# Pairing with a thioesterase strand

An exposed β-strand offers backbone hydrogen bonds that many sequences could satisfy. A binder must pair with it while fitting its side chains to the particular greasy and charged groups nearby. Here the strand belongs to a thioesterase from Gammaproteobacteria, and the binder is a 63-residue miniprotein.

Target sequence: MTDFKSIFPYVPPKFFVTHEMCDQNGHMNVAFYLQAFDEHSRDLFEEIGFDEDYLKSGYSCFAIEDSLRYQREFIEGDEIRSMFRIHDFSHKLIHVVGVLMDKDEKMSAISETLVVHIDMNTRKASPMPEELLDKVKKVHTHHTTYSIEDIDVRLKINK

Starting binder: MIFKRKVHIEYLTSNGKIKSADGYVPQNGKIVLALRISEDEYLAIYSDGEEKIYKEEDLLKLF

Computed backbone of the complex, before any changes:
Amino acid sequence: MTDFKSIFPYVPPKFFVTHEMCDQNGHMNVAFYLQAFDEHSRDLFEEIGFDEDYLKSGYSCFAIEDSLRYQREFIEGDEIRSMFRIHDFSHKLIHVVGVLMDKDEKMSAISETLVVHIDMNTRKASPMPEELLDKVKKVHTHHTTYSIEDIDVRLKINK
Amino acid sequence: MIFKRKVHIEYLTSNGKIKSADGYVPQNGKIVLALRISEDEYLAIYSDGEEKIYKEEDLLKLF
């Protein structure tokens, strides 16, 4: 298999499971897996162009669908490494895929999120402005240099 | 905001079975994730990690 950093080129800083993230059995709660994916992909979206100026222009983006697959549990004190890929996009949608790894780079969870571009004046899905779309295309081209082939992708953008 | 965020979750149990759940990320700031556990019940998971079971009708009152 191709190295995971080749498949998921966006690699934010590592983090650790805190007591507050854990359920009464000492395992990282399923809700915190989702929150971790959201939190640790935020800078990727900001770097693409989903930033303060974008919001001031009257746009926003919202997650509308997630597919999460938990393969292994994390416990309090565990190191977590996340990696992300802009897997697909359309004029209105972005499909981001992320993985959570332990300190030994053993895959523990896979997340997919569909994010929709919104015109806040109409409060409806709208095409991305051409400048933003071009930035998404460039990142997607970089992120998909390697195929995702051995990783099961469940969500689709219907083009 | 009128878009709901739907979630499908799959996990592998210790005896090798795959279990799944469907749910939503509510828009209120207290509940992080609500997973359907039966025809009319949801497991709500709070930002502090606390869990509570709601009937669907009672959960909808919190949104």

All structures and binding outcomes here are computed, and none has been measured.

In the starting model, the binder's first strand runs along target residues Ile64 to Tyr70, while its third and fourth strands meet the region around target Ala31. Each design edits the current lead, initially the starting binder.

## The paired strand and its flanking loops

Leu12Met leaves predicted affinity about level with the current lead and is not kept. Binder Leu12 pairs with target Tyr70 through the backbone, whereas methionine only grazes that residue, so this end of the pairing may tolerate some fraying.

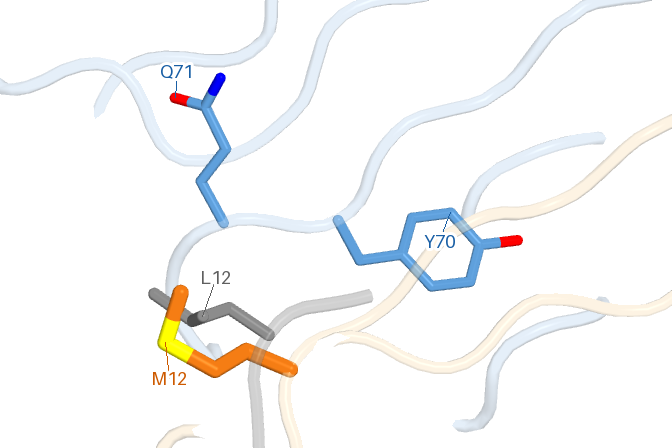
Leu12Met beside target Tyr70 and Gln71, with the old side chain gray, the new one orange and target residues blue. The close-ups each come from a single predicted structure, whose polar contacts are dashed; the text follows the consensus of the predictions, so the two can differ.

With Met1Lys and Glu10Ile in place, the target is predicted to be engaged less well, and both edits are dropped. Binder Met1 had rested on target Phe62. Binder Glu10 had paired with target Leu68 and Tyr70, packed against Arg69 and formed a salt bridge with Arg154. Isoleucine cannot make that bridge, but the variant has no reliable pose and the edits cannot be separated.

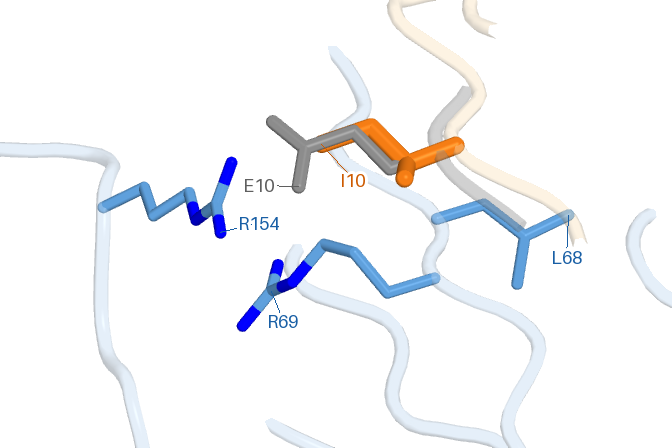
Glu10Ile with target Leu68, Arg69 and Arg154.

Lys4Arg with Asp48Asn brings essentially no change in computed affinity, and the lead stands. Either basic side chain at binder position 4 only brushes target Ile64, and position 48 makes no lasting contact.

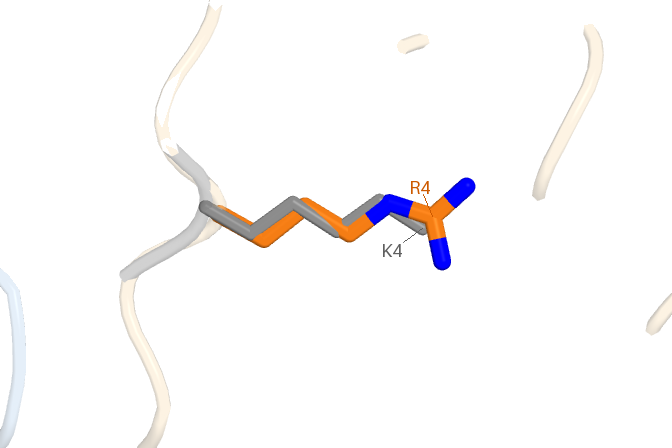
Lys4Arg, with no target residue near enough to draw.

Carrying Tyr11Phe, the modelled complex appears about as stable as the current lead, which is retained. The ring still lies on target Tyr70 and now also meets Val30, while binder Val32 loses target Gln35. The hydroxyl seems dispensable.

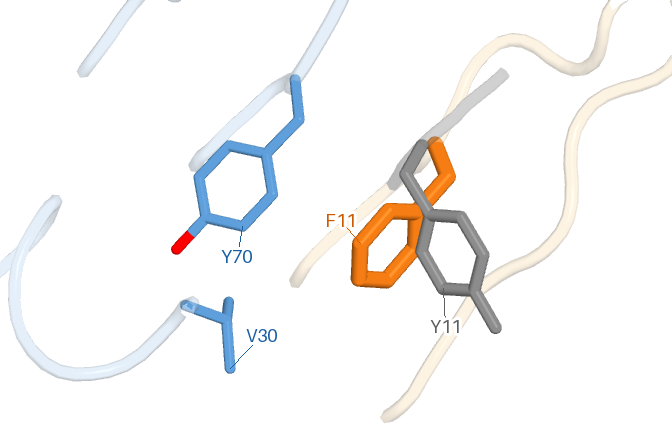
Tyr11Phe with target Val30 and Tyr70.

Lys4Arg with Glu10Pro gives a large predicted loss, with no dependable pose, and is discarded. Since Lys4Arg was tolerated earlier, proline is the likely cause. It removes both the carboxylate facing target Arg154 and a backbone NH of the kind that strand pairing needs.

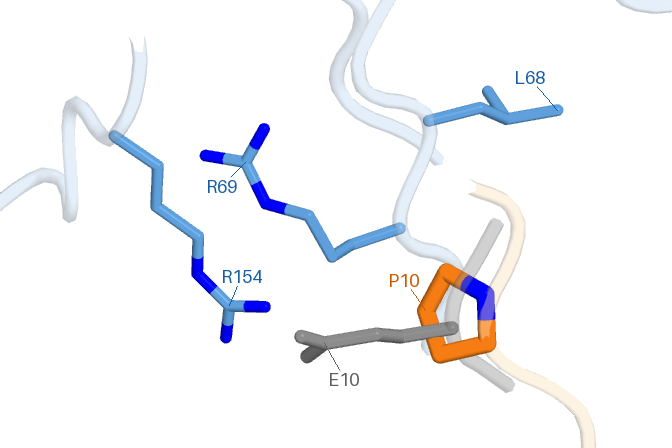
Glu10Pro with target Leu68, Arg69 and Arg154.

Met1Phe roughly matches the current lead in predicted affinity and is not adopted. The ring fails to hold methionine's contact with target Phe62, and binder Ile9 slips off target Leu68, both at little apparent cost.

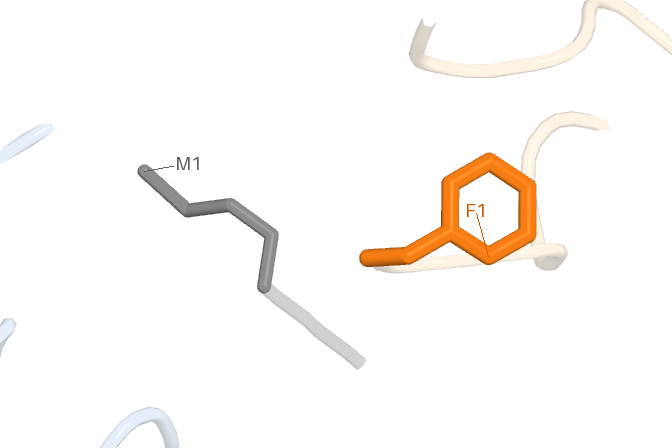
Met1Phe, with the old binder overlaid on the new pose and no target residue near enough to draw.

## The surfaces beside the strand

With Gln27Tyr in place, the target is predicted to be engaged better, and this design becomes the current lead. Glutamine made no steady contact from this binder loop. Tyrosine packs against target Phe62 and hydrogen-bonds to the backbone of Ala63, plausibly suiting a spot where an aromatic surface adjoins an available polar group.

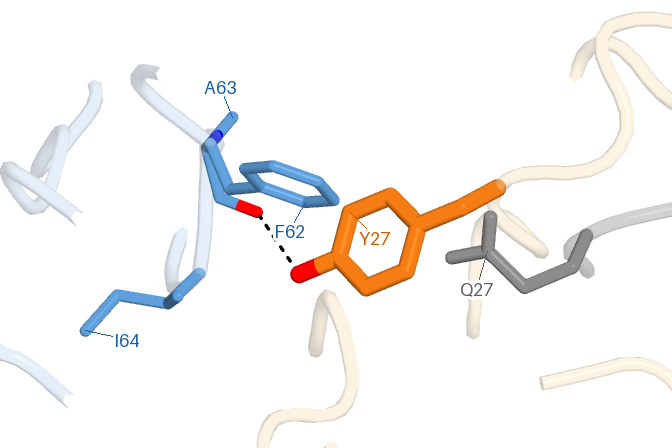
Gln27Tyr with target Phe62, Ala63 and Ile64.

Ile9Ala registers a loss in computed affinity and is rejected. The binder's isoleucine had covered target Val30, Leu68 and Tyr70, whereas alanine scarcely reaches the latter two. Binder Tyr27 also loses target Phe62. New hydrogen bonds, from binder His8 to target Glu65 and binder Glu51 to target Asn29, apparently cannot replace the lost hydrophobic packing.

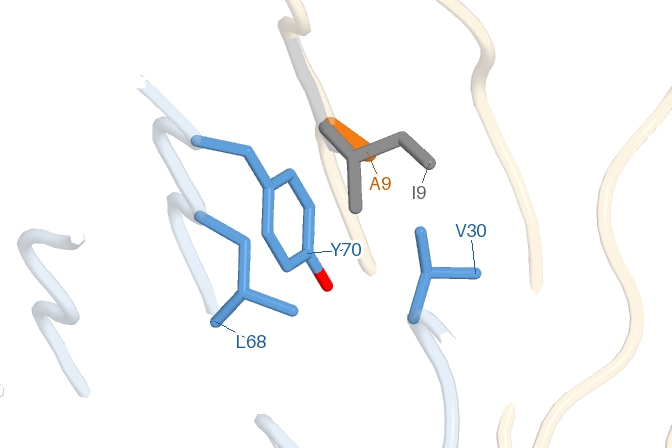
Ile9Ala with target Val30, Leu68 and Tyr70.

Carrying Phe3Tyr and Glu51Gln, the modelled complex appears more stable, and both edits pass into the lead. Either ring at binder position 3 sits on target Ile64, Val116, Ile118 and Ala125, and position 51 only skims target Asn29 before and after. Binder Met1 gains target Ile118, while binder Ile45 loses target Asn29. These shifts neither clearly explain the gain nor assign it to one edit.

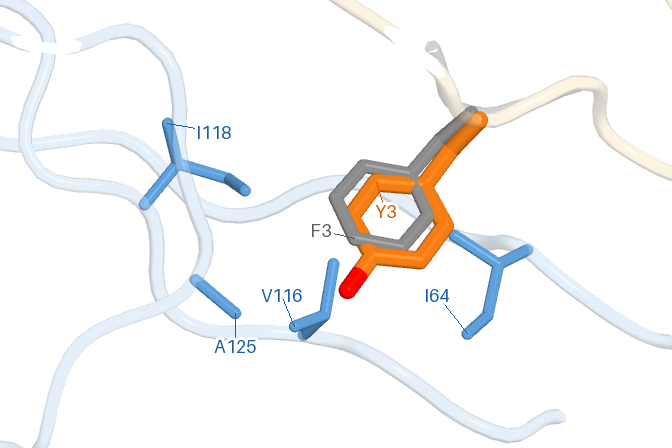
Phe3Tyr with target Ile64, Val116, Ile118 and Ala125.

## The helix face and the amino-terminal loop

Ile9Ala with Val32Ile produces a large predicted loss, and neither edit is kept. Binder Ile32 adds target Phe32 to valine's contacts with Ala31 and Gln35, but Ala9 again gives up packing on target Val30 and Tyr70. Binder Met1 and Tyr3 also lose target Ile118 and Ala125, respectively. The earlier result for Ile9Ala suggests that it accounts for at least part of the decline.

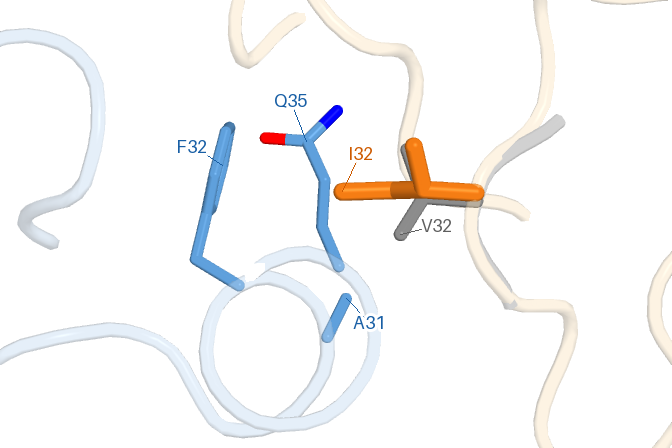
Val32Ile, made alongside Ile9Ala, with target Ala31, Phe32 and Gln35.

Tyr3Ser with Val32Ile lowers predicted affinity sharply and is set aside. Binder Ile32 reaches target Ala31 and Phe32, but serine keeps none of the ring's packing, and binder Met1 leaves target Phe62 and Ile118. Uncovering this hydrophobic patch is a plausible cause, though it is not isolated.

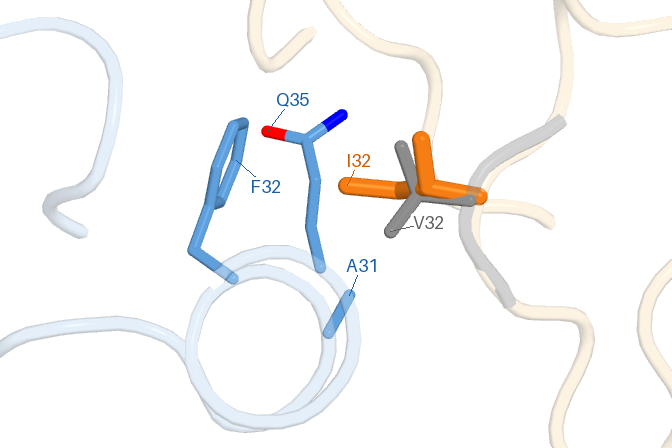
Val32Ile, made alongside Tyr3Ser, with target Ala31, Phe32 and Gln35.

With Tyr3Asp and Lys4Leu in place, the target is predicted to be engaged far less well, so the lead is unchanged. Leucine, like lysine, hardly meets target Ile64. Aspartate, short and charged, abandons the patch that tyrosine covered. Binder Ile2 takes over target Phe62 and Ile118 from Met1, seemingly a poor substitute for the missing ring.

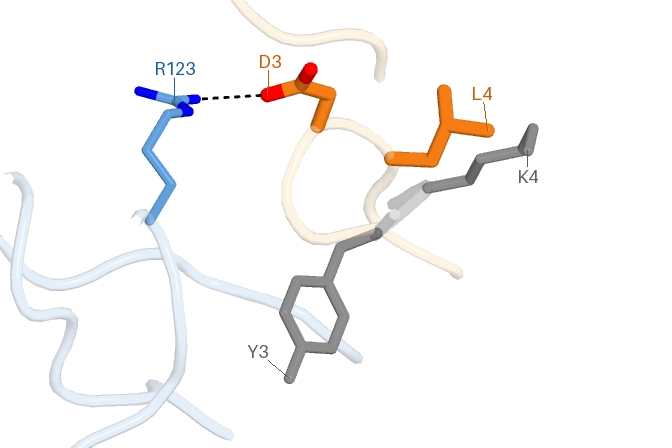
Tyr3Asp and Lys4Leu with target Arg123, the old binder overlaid on the new pose.

Val25Ala shows a large loss in computed affinity and is dropped. Both side chains make only glancing contact with target Leu34, so direct packing does not explain the result. Binder Met1 loses target Ile118 and binder Tyr3 loses target Ala125, hinting that valine supports the binder's own shape.

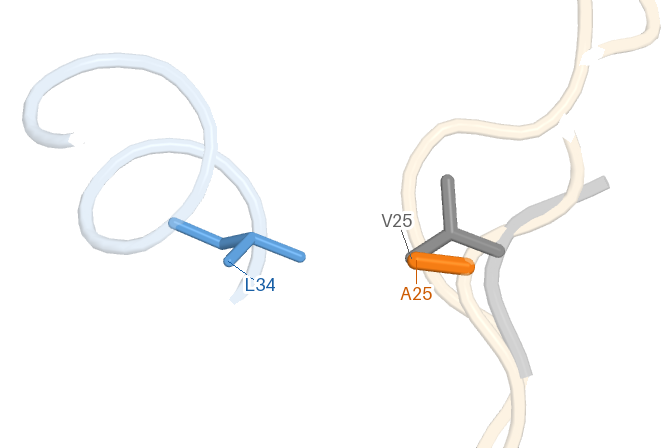
Val25Ala with target Leu34.

Carrying Val32Ile and Ser47Lys, the modelled complex appears more stable and becomes the current lead. Binder Ile32 holds target Ala31 and Gln35 and adds Phe32, while binder Leu33 regains target Val30. Lys47, like the serine it replaces, stays at the fringe of target Phe32 and Gln35. Fuller packing on the helix may help, but Val32Ile also appeared in two designs that fared badly, and neither edit is tested alone.

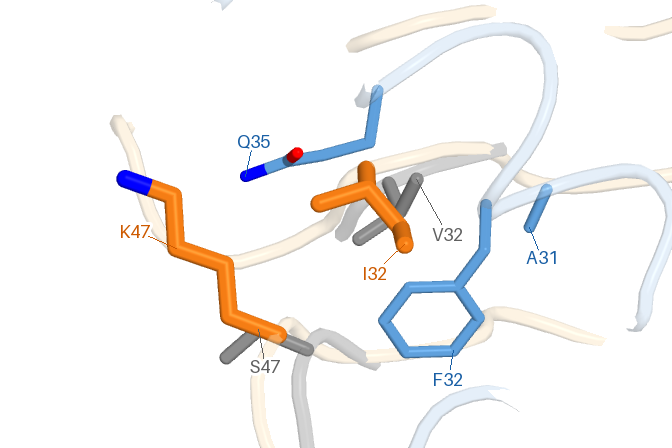
Val32Ile and Ser47Lys with target Ala31, Phe32 and Gln35.

## The charged contacts

Glu10Asp yields predicted parity and is not carried forward. The shorter acid keeps the backbone pairing and the salt bridge to target Arg154, though it no longer packs on Arg69. Binder Ile9 and Leu33 also lose target Tyr70 and Val30, respectively. Together with the isoleucine and proline designs, this suggests that charge matters more than length here.

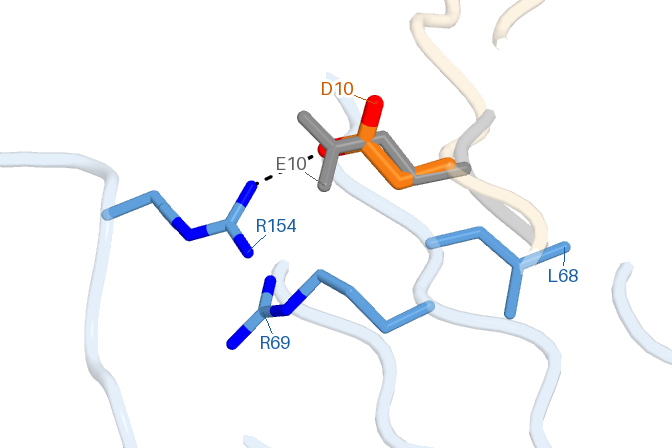
Glu10Asp with target Leu68, Arg69 and Arg154.

Arg5His with Leu12Glu decreases predicted affinity greatly and is rejected. Binder Arg5 forms salt bridges with target Asp38 and Asp66. Histidine still packs on target Ala63 and Ile64 and hydrogen-bonds to Asp66, but being shorter and mostly neutral, it makes neither bridge. Binder Glu12 loses the pairing with target Tyr70. Methionine lost that pairing harmlessly, which points toward position 5, although the added acid may contribute.

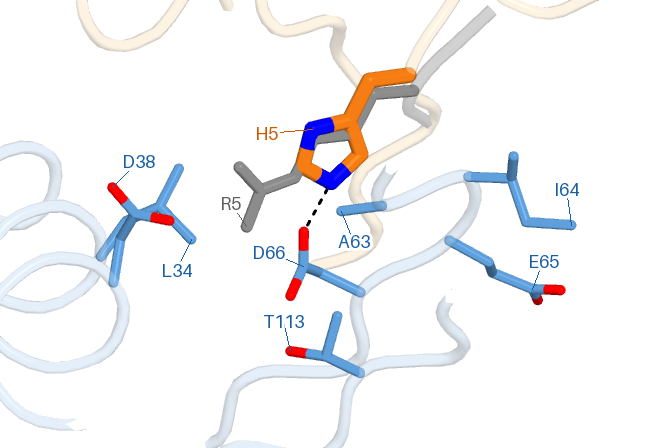
Arg5His with target Leu34, Asp38, Ala63, Ile64, Glu65, Asp66 and Thr113.

With Arg5Tyr in place, predicted engagement is far worse, and the lead stands. No trustworthy pose emerges, so the new contacts are unknown. This lone edit does show the model's dependence on arginine, probably because a neutral ring cannot balance the target's two aspartates.

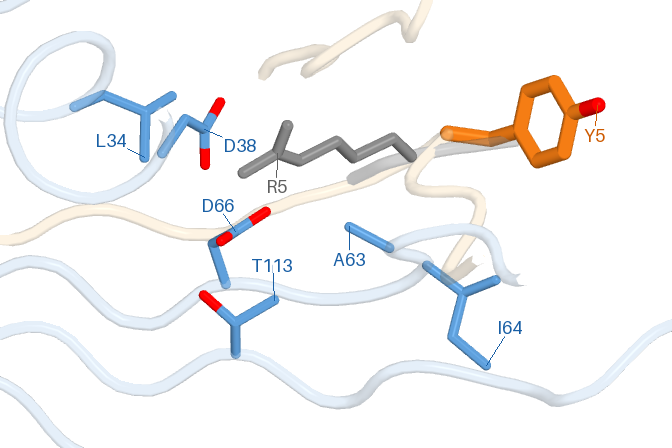
Arg5Tyr overlaid on the earlier design's pose, with target Leu34, Asp38, Ala63, Ile64, Asp66 and Thr113.

## The whole interface

The best design carries Phe3Tyr, Gln27Tyr, Val32Ile, Ser47Lys and Glu51Gln. It is predicted to bind far better than the starting binder, through a confidently modelled interface.

Final binder: MIYKRKVHIEYLTSNGKIKSADGYVPYNGKIILALRISEDEYLAIYKDGEQKIYKEEDLLKLF

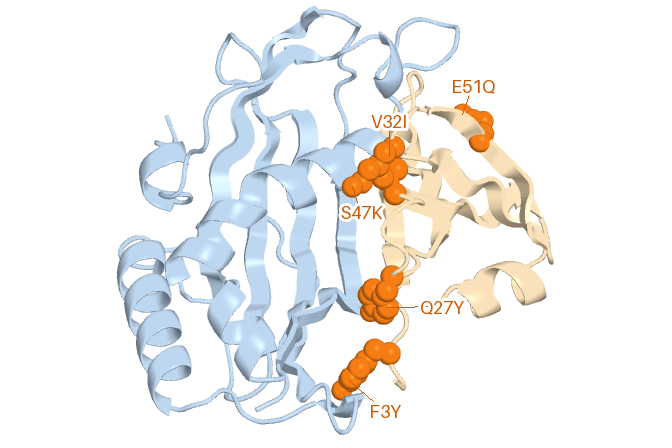
The final complex, with the target pale blue, the binder pale orange and side chains that differ from the start as orange spheres.

The predictions favor a binder strand that pairs with target Ile64, Asp66, Leu68 and Tyr70, flanked by complementary charges: arginine at binder position 5 for target Asp38 and Asp66, and an acid at position 10 for target Arg154. They also favor an aromatic ring at binder position 3 over target Ile64, Val116, Ile118 and Ala125, a bulky hydrophobe at 9 over target Val30, Leu68 and Tyr70, and tyrosine at 27 beside target Phe62. Isoleucine at binder position 32 fits the target helix, though its separate benefit is unproven.

Binder positions 1, 4, 11, 12 and 48 each tolerate at least one substitution. The models argue against proline within the paired strand, small polar residues at position 3, replacing Arg5, and trimming Ile9 or Val25 to alanine, even though Val25 makes almost no contact with the target.